Mutational analysis of a nanobody against a Cupriavidus OmpA family protein

The target is an OmpA family protein from Cupriavidus: MACKPGEQFNARFSTEADQLAGAEAGRLGAWVAELQRSYPKRDLFILVSYVKERGASEAIAERRADWIKDFLVSMGEEPKTIVYGGATVRLNPTGRDYSGATDSSVAIEFGPGCPNRCCGALRE

The starting binder is a nanobody of 116 residues: QLQLVESGGGLVQAGGSMRLSCAASGSIDSYAIGWHRQAPGKQRELVAAIIAGRTDYDDSVKGRFTISRDNTKNTVYLQMNSLKVEDTAVYYCARLRIPRGEADYWGQGTQVTVSS

Predicted complex (target, then binder):
């Protein structure tokens, strides 16, 4: 199977929510199903939560990442492949973020598992 | 609040080996963990990282150092072989934020001194 660069999905939570609304959960589920079809080996998901500003409480950010982890596990992914990368502020909140992320999103970075030529791409 | 505590440092002769431990006060299953070092007068630098089942190394230690994790003990190890005088530093473990950037939950550090 040919190496693909990492895949990304931004799961958009409502501003005060720590669970995805049904439509967004459906969109996430479809994305995960497509990954499962396209990549037989899946050994790394990195979850990065966005917060509005530096110093903001990370409690809701961690609960959002936990919800995403639980969702991925419910879809059959191994818990040990799912890493929480922490909370951060979006670098370009004014609309240059082509990913569609908001300050209440969790970015899901998928790295295809070995053996493929993307092994080691995380150095970057 | 997560706490990381380094141990296992000390004095060793060049060519020798040493194993450092980074014990966590709680689960680190979902975290990326890095070993960093700071030599006198130098900036702290990442030398090894473990992210899920993947590892990464600075070129200066590749082939000589091995990072590993035992999730049942909430501990990350750094096995250092073929030690050189230039490996002398205080070694720190920390949680890595991804993409590579700010690290946090720094431990207190453990001194490694390599004598010729």
């Amino acid at each position: 199977m040919a190496c693909k660069p990492g895949e990304q999905f931004n799961a958009r939570f409502s501003t005060e929510a720590d669970q995805l609304a049904g439509a967004e959960a459906g969109r996430l589920g479809a994305w995960v199903a497509e990954l499962q079809r396209s990549y037989p080996k899946r050994d790394l998901f990195i979850l990065v939560s966005y917060v509005k500003e530096r110093g903001a409480s990370e409690a809701i950010a961690e609960r959002r990442a936990d919800w995403i982890k639980d969702f991925l596990v419910s879809m059959g992914e191994e818990p040990k492949t799912i890493v929480y990368g922490g909370a951060t502020v979006r670098l370009n909140p004014t609309g240059r973020d082509y990913s569609g992320a908001t300050d209440s999103s969790v970015a899901i970075e998928f790295g295809p598992g070995c053996p493929n030529r993307c092994c080691g791409a995380l150095r970057e | 609040q997560l706490q990381l505590v380094e141990s296992g440092g000390g004095l060793v002769q060049a060519g020798g080996s040493m194993r450092l431990s980074c014990a966590a006060s709680g689960s680190i299953d979902s975290y990326a963990i890095g070993w960093h070092r700071q030599a006198p007068g130098k900036q702290r630098e990442l030398v090894a990282a473990i992210i899920a089942g993947r590892t990464d190394y600075d070129d200066s230690v590749k082939g000589r150092f091995t990072i590993s994790r035992d999730n049942t003990k909430n501990t990350v190890y750094l096995q250092m072989n073929s030690l050189k005088v230039e490996d002398t530093a205080v070694y720190y473990c920390a949680r890595l934020r991804i993409p590579r950037g700010e690290a946090d939950y720094w431990g207190q550090g453990t001194q490694v001194t390599v004598s010729s």

The site centers on a target strand containing Ile82, Val83 and Tyr84 and the loop that follows it. Binder Ser30 in CDR1 and Ile98 in CDR3 make backbone hydrogen bonds with target Tyr84 and Gly85, respectively. Binder Arg54 in CDR2 forms a salt bridge with target Asp43, while binder Glu102 pairs with the target's own Arg54. Numbering runs sequentially along each chain and follows no antibody scheme.

The structures and binding effects described here, however plausible, are predictions and have not been measured. Each design is made from, and compared with, the best one so far, called the incumbent.

The first design carries I33M/G101R. Neither binder Ile33 in CDR1 nor Gly101 in CDR3 has a lasting contact with the target. Applied to this binder, the pair yields a much tighter predicted binder and becomes the incumbent. Met33 still makes no consistent contact, Arg101 only grazes target Ala121 and Leu122, and binder Ile51 loses its packing against target Val83. These contacts do not explain the gain, and neither mutation can be credited alone.

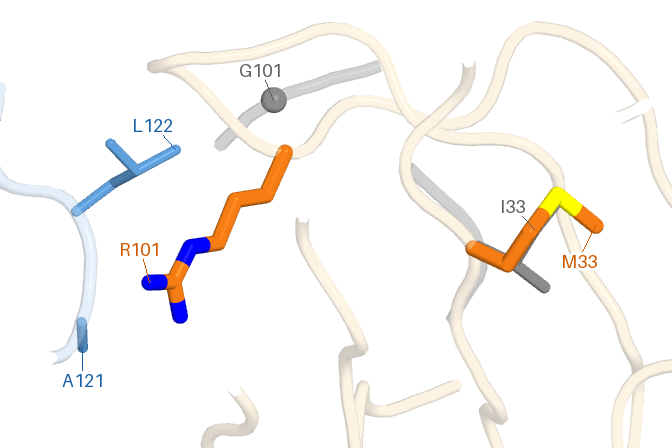
I33M/G101R near target Ala121 and Leu122, with the old binder laid onto the new pose, old side chains in gray, new ones in orange and target residues in blue. Each close-up shows one of several predicted models, with close polar atoms joined by dashes; the text follows the consensus of the predictions, so the two can differ.

R97W replaces a CDR3 arginine that forms a salt bridge with target Glu58 and a hydrogen bond to the backbone of Ala87. When it is applied, contact with the target should weaken greatly. No reliable pose emerges. A large, mostly nonpolar indole may be a poor match for the backbone of this target loop.

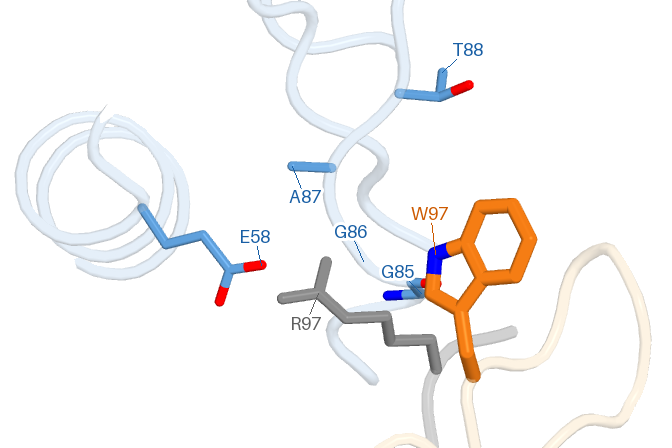
R97W beside target Glu58 and the loop from Gly85 to Thr88.

R54Y/R101M removes two binder arginines: Arg54, which pairs with target Asp43 and lies against Leu44, and Arg101, which grazes target Ala121 and Leu122. Once both mutations are made, the binder is expected to grip more loosely than the incumbent does. The pose shifts, with Tyr54 hydrogen bonding to target Asp43 and the Cys114 backbone and resting against both residues and Pro115. Met101 meets target Arg123. The lost charge pair is a plausible cause, although this design cannot separate the two mutations.

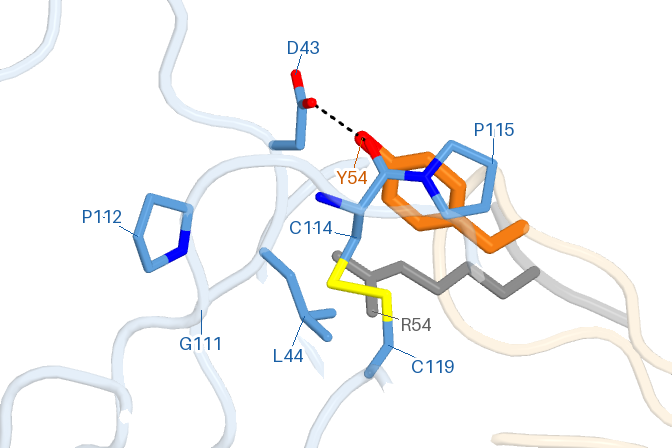
R54Y with target Asp43, Leu44, Cys114 and Pro115.

Y31N/A32W alters neighbors in CDR1, where Tyr31 rests against target Tyr84 and Ala32 lightly touches target Val83. Once the pair is introduced, the predicted interaction weakens sharply. The binder cannot be placed with confidence. Removing an aromatic contact, crowding the strand with tryptophan, or both could be responsible.

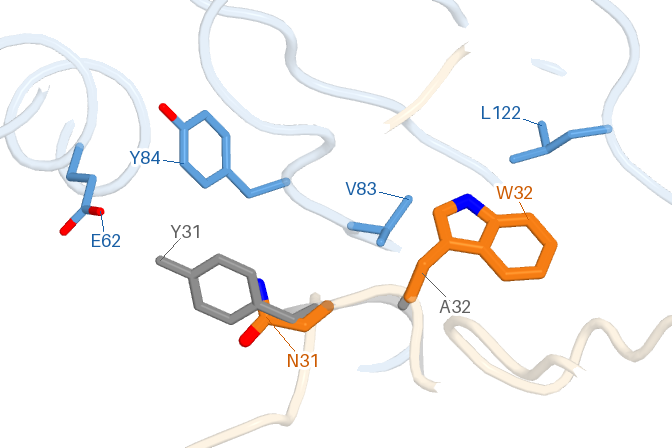
Y31N/A32W laid onto the earlier design's pose, with target Glu62, Val83, Tyr84 and Leu122.

R54M changes only the binder arginine that contacts target Asp43 and Leu44. The mutation yields what is predicted to be a looser binder. Met54 merely brushes target Leu44 and Cys119, although binder Arg101 gains packing against target Leu122 and a hydrogen bond to its backbone. Methionine is long and flexible but neutral, which suggests that the charge at position 54 matters.

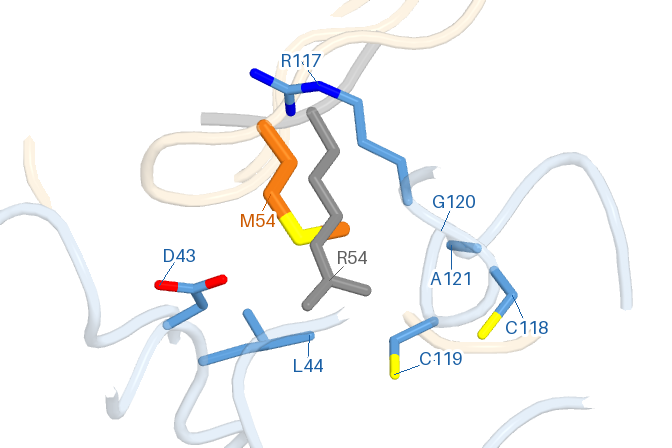
R54M with target Asp43, Leu44 and the segment from Arg117 to Ala121.

Y31H puts a smaller ring in place of the binder tyrosine that lies against target Tyr84. With this mutation applied, contact with the target should weaken. His31 makes only glancing contact with target Val83 and Tyr84. The more polar imidazole probably covers this patch of strand less well than tyrosine does.

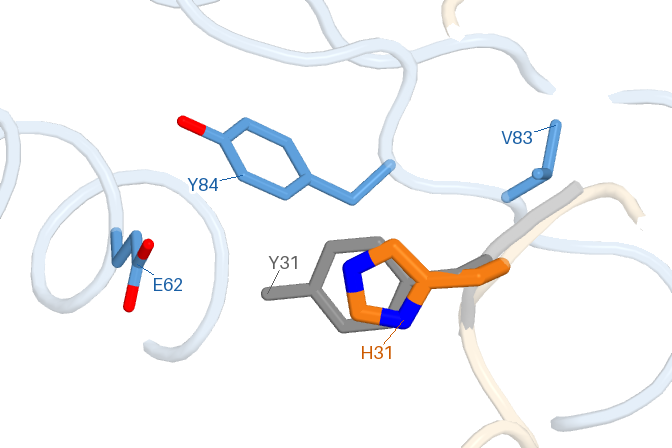
Y31H beside target Glu62, Val83 and Tyr84.

R54V substitutes a short, branched residue for the binder arginine that reaches target Asp43 and Leu44. Once it is made, the modelled binder grips far more loosely than the incumbent. Val54 touches target Pro115 and retains neither original contact. Valine lacks reach as well as charge, which may be why it costs more than methionine.

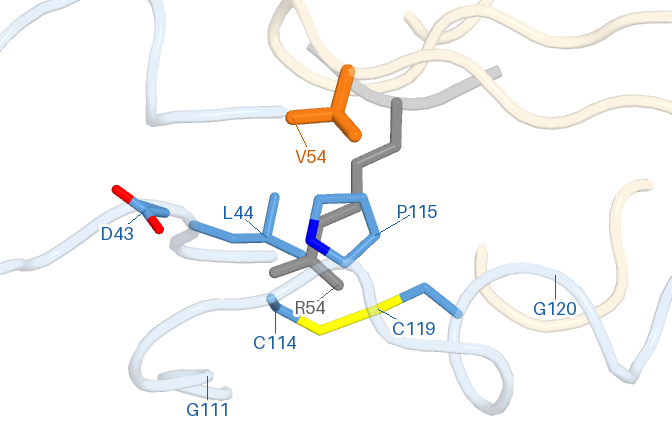
R54V with target Asp43, Leu44 and Pro115.

S30G removes a CDR1 side chain. Binder Ser30 hydrogen bonds to target Lys69, in a helix, and pairs through its backbone with Tyr84. Once glycine is introduced, the computed interaction weakens. The backbone bond survives, but the Lys69 contact is gone. The position seems to benefit from a side chain that engages the target, and glycine may also make the loop more costly to order.

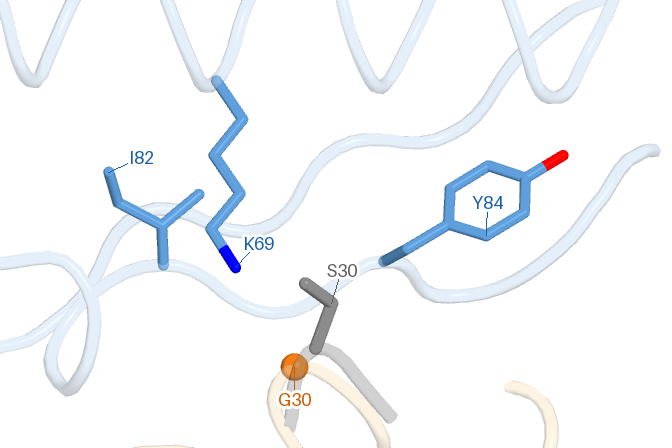
S30G with target Lys69, Ile82 and Tyr84.

S30I/P99V replaces the same serine, bonded to target Lys69 and Tyr84, together with a CDR3 proline that just reaches target Glu124. Applied to the incumbent, the pair is predicted to yield a much looser binder. There is no dependable pose to inspect. Isoleucine offers no side-chain hydrogen bond and valine lacks the backbone restraint of proline, so either could contribute.

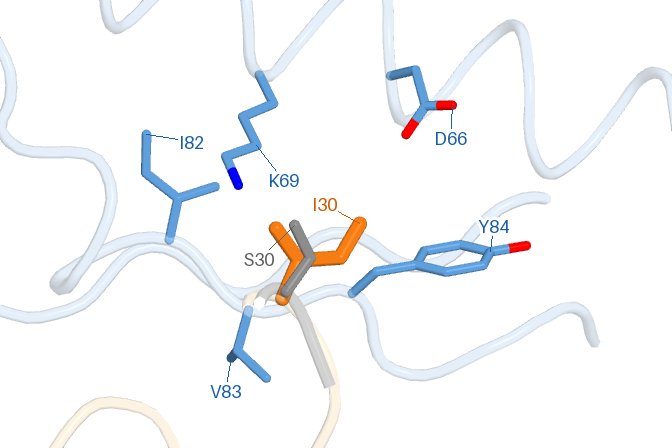
S30I laid onto the earlier design's pose, with target Asp66, Lys69 and Ile82 to Tyr84.

A52R enlarges a CDR2 alanine that sits in light contact with target Leu44, Lys80, Thr81 and Val83. When it is applied, binding should weaken substantially. The position of the binder becomes uncertain. Arginine probably finds too little room here, and it would bring a positive charge toward target Lys80.

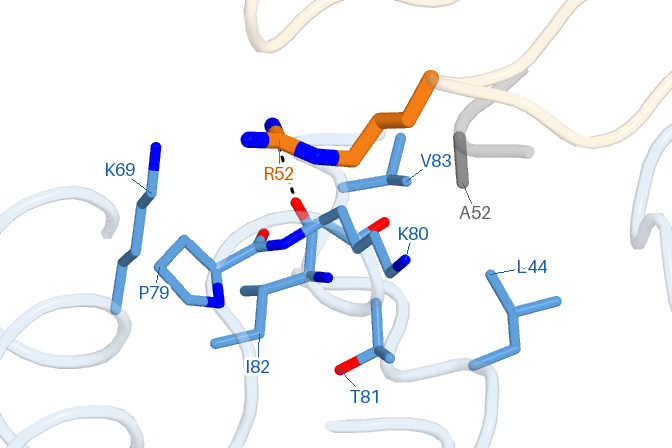
A52R with target Leu44, Lys69 and the stretch from Pro79 to Val83.

S30N/R54Y changes binder Ser30, the partner of target Lys69 and Tyr84, and binder Arg54, the partner of target Asp43 and Leu44. Once both mutations are made, the binder is expected to grip about as tightly as the incumbent, which keeps its place. Asn30 retains the backbone bond with target Tyr84, lies against Lys69 and hydrogen bonds to the backbones of Pro79 and Ile82. Tyr54 hydrogen bonds to target Asp43 and contacts Leu44 and Cys114, while binder Ile51 returns to target Val83. A gain at one mutated position may be cancelling a loss at the other.

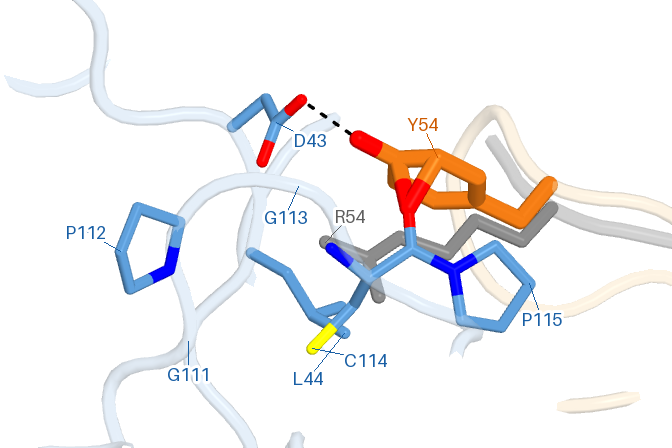
R54Y with target Asp43, Leu44 and the segment from Gly111 to Pro115.

S30N alone replaces the serine bonded to target Lys69 and Tyr84, leaving binder Arg54 intact. Once it is introduced, the predicted interaction strengthens, and S30N joins I33M/G101R in the incumbent. Asn30 again rests on target Lys69 and bonds to the backbones of Pro79, Ile82 and Tyr84, while binder Arg54 gains a hydrogen bond to the backbone of target Pro112. The amide apparently reaches main-chain groups that the shorter serine cannot. The comparison also implies that R54Y offsets this benefit in the preceding design.

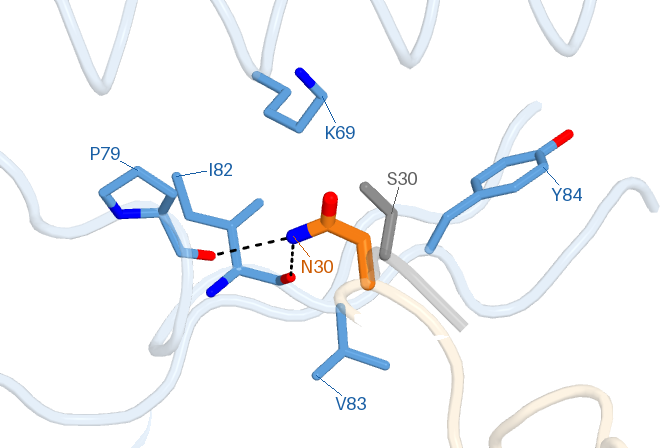
S30N with target Lys69, Pro79, Ile82, Val83 and Tyr84.

R97N shortens and neutralizes the binder residue that pairs with target Glu58 and bonds to the Ala87 backbone. Applied to this binder, it yields a tighter predicted binder and is carried forward. Asn97 gives up the salt bridge but keeps the hydrogen bond. Binder Pro99 now settles against target Val48 and Thr88, although binder Ala52 loses its packing with target Thr81 and binder Arg100 approaches the like charge of target Arg54. The Glu58 bridge thus appears dispensable, and a compact polar residue may let CDR3 sit closer to the target.

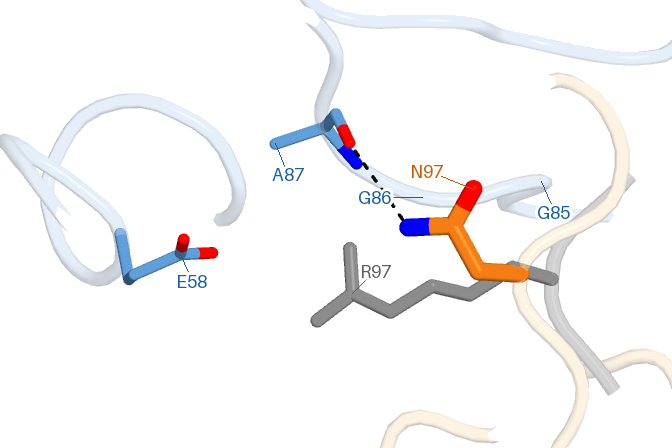
R97N with target Glu58, Gly85, Gly86 and Ala87.

N97L exchanges that asparagine, with its hydrogen bond to target Ala87, for a nonpolar residue of similar size. When it is applied, contact with the target should weaken markedly. Leu97 only skims target Gly85 and Gly86. Binder Pro99 and Arg100 lose their packing with target Thr88, and binder Glu102 loses its salt bridge to target Arg54, although binder Ala52 regains target Thr81. Arginine and asparagine can both donate the bond to Ala87 and leucine cannot, so this bond probably helps position the rest of CDR3.

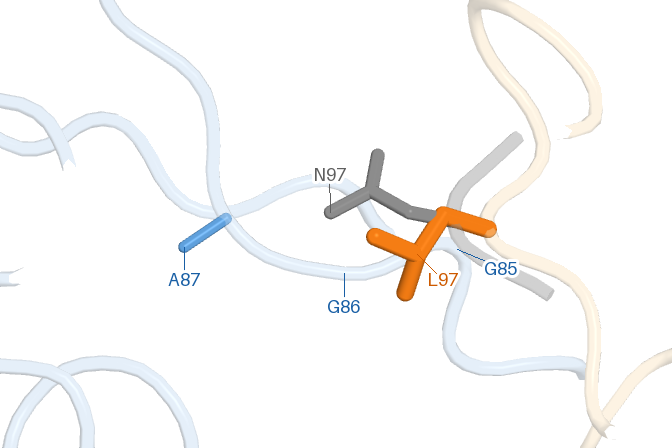
N97L beside target Gly85, Gly86 and Ala87.

R95G/P99L alters two CDR3 residues. In the incumbent, Arg95 forms a salt bridge with target Glu62, in a helix, and Pro99 lies against target Val48 and Thr88. Once the mutations are made, the binder is predicted to grip much more loosely than the incumbent. No convincing pose is found. The lost charge pair and a more flexible loop are both possible causes.

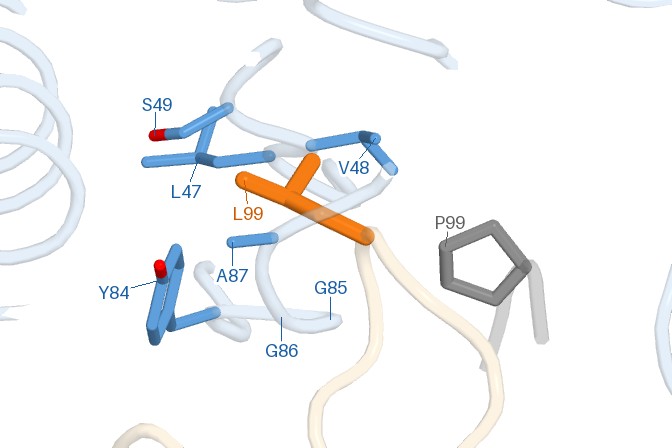
P99L laid onto the earlier design's pose, with target Val48 and Tyr84 to Ala87.

R95Y replaces only the binder arginine paired with target Glu62. Once it is introduced, the modelled interaction weakens. Tyr95 finds no stable partner on the target, which suggests that arginine contributes through its salt bridge and that an aromatic ring is no substitute.

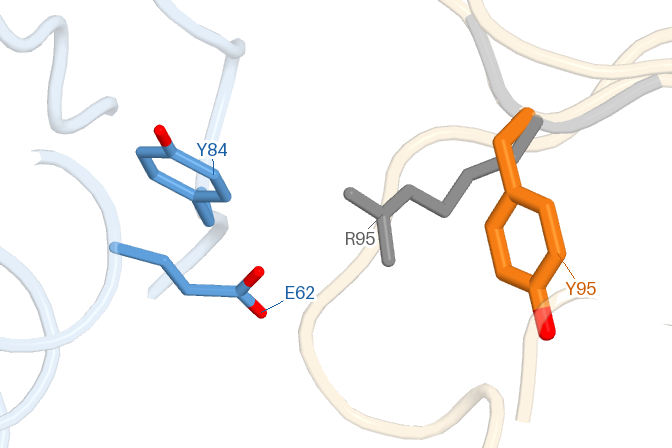
R95Y with target Glu62 and Tyr84.

I28V/P99V trims binder Ile28, a CDR1 residue without a persistent target contact, and replaces the proline resting on target Val48 and Thr88. The pair, applied to this binder, is predicted to yield a far looser one. Val28 likewise has no regular contact. Val99 lies against target Val48, Gly86 and Thr88 and makes a backbone hydrogen bond with Gly85, but binder Ile98 loses its packing against target Ile46. The contacts alone hardly explain so large a loss, which could reflect a change in the shape of either binder loop.

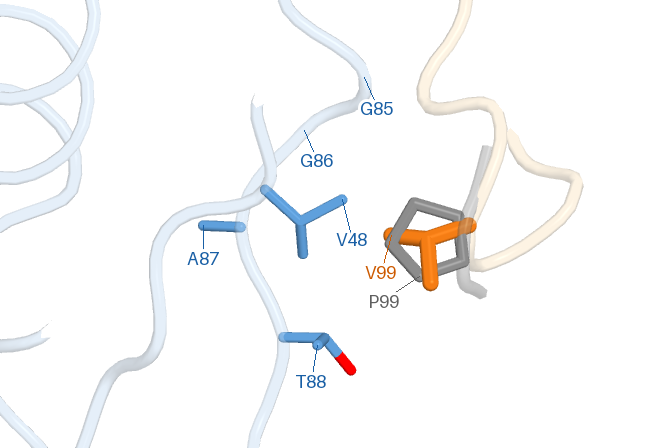
P99V with target Val48 and the loop from Gly85 to Thr88.

The best design overall carries S30N/I33M/R97N/G101R. Its interface is modelled with confidence, and it is predicted to bind far more tightly than the starting nanobody.

Its sequence is: QLQLVESGGGLVQAGGSMRLSCAASGSIDNYAMGWHRQAPGKQRELVAAIIAGRTDYDDSVKGRFTISRDNTKNTVYLQMNSLKVEDTAVYYCARLNIPRREADYWGQGTQVTVSS

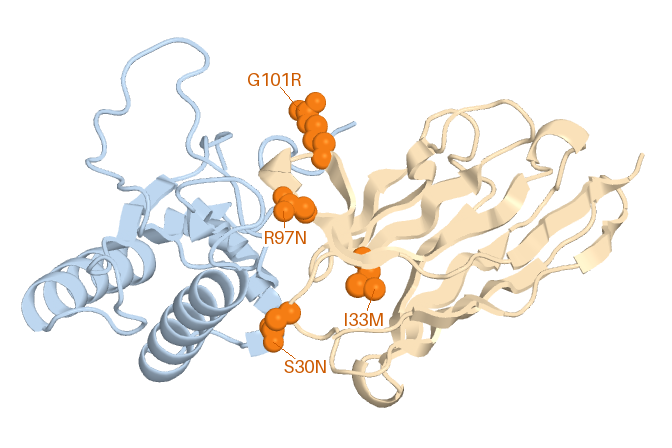
The whole final complex, with the target in pale blue, the binder in pale orange and the side chains that differ from the start as orange spheres.

Against this target, the predictions favor a binder that hydrogen bonds to the backbone between Pro79 and Ala87. Asparagine serves best among the residues tried at binder positions 30 and 97, supported by backbone pairing from positions 30 and 98. Packing surrounds these bonds, with binder Tyr31 against target Tyr84, Ile51 against Val83, Ile98 against Ile46, and Pro99 against Val48 and Thr88. Arginines at binder positions 54 and 95 meet target Asp43 and Glu62, and binder Glu102 meets target Arg54. Binder Met33 and Arg101 are favored as a pair, for reasons the contacts leave open.

The predictions disfavor neutral replacements for binder Arg54 and Arg95, hydrophobic residues at 97, glycine at 30, histidine at 31 and a bulky arginine at 52. They also point toward keeping Ala32 and Pro99 and avoiding isoleucine at 30, though less firmly, because those changes appear only alongside a second mutation.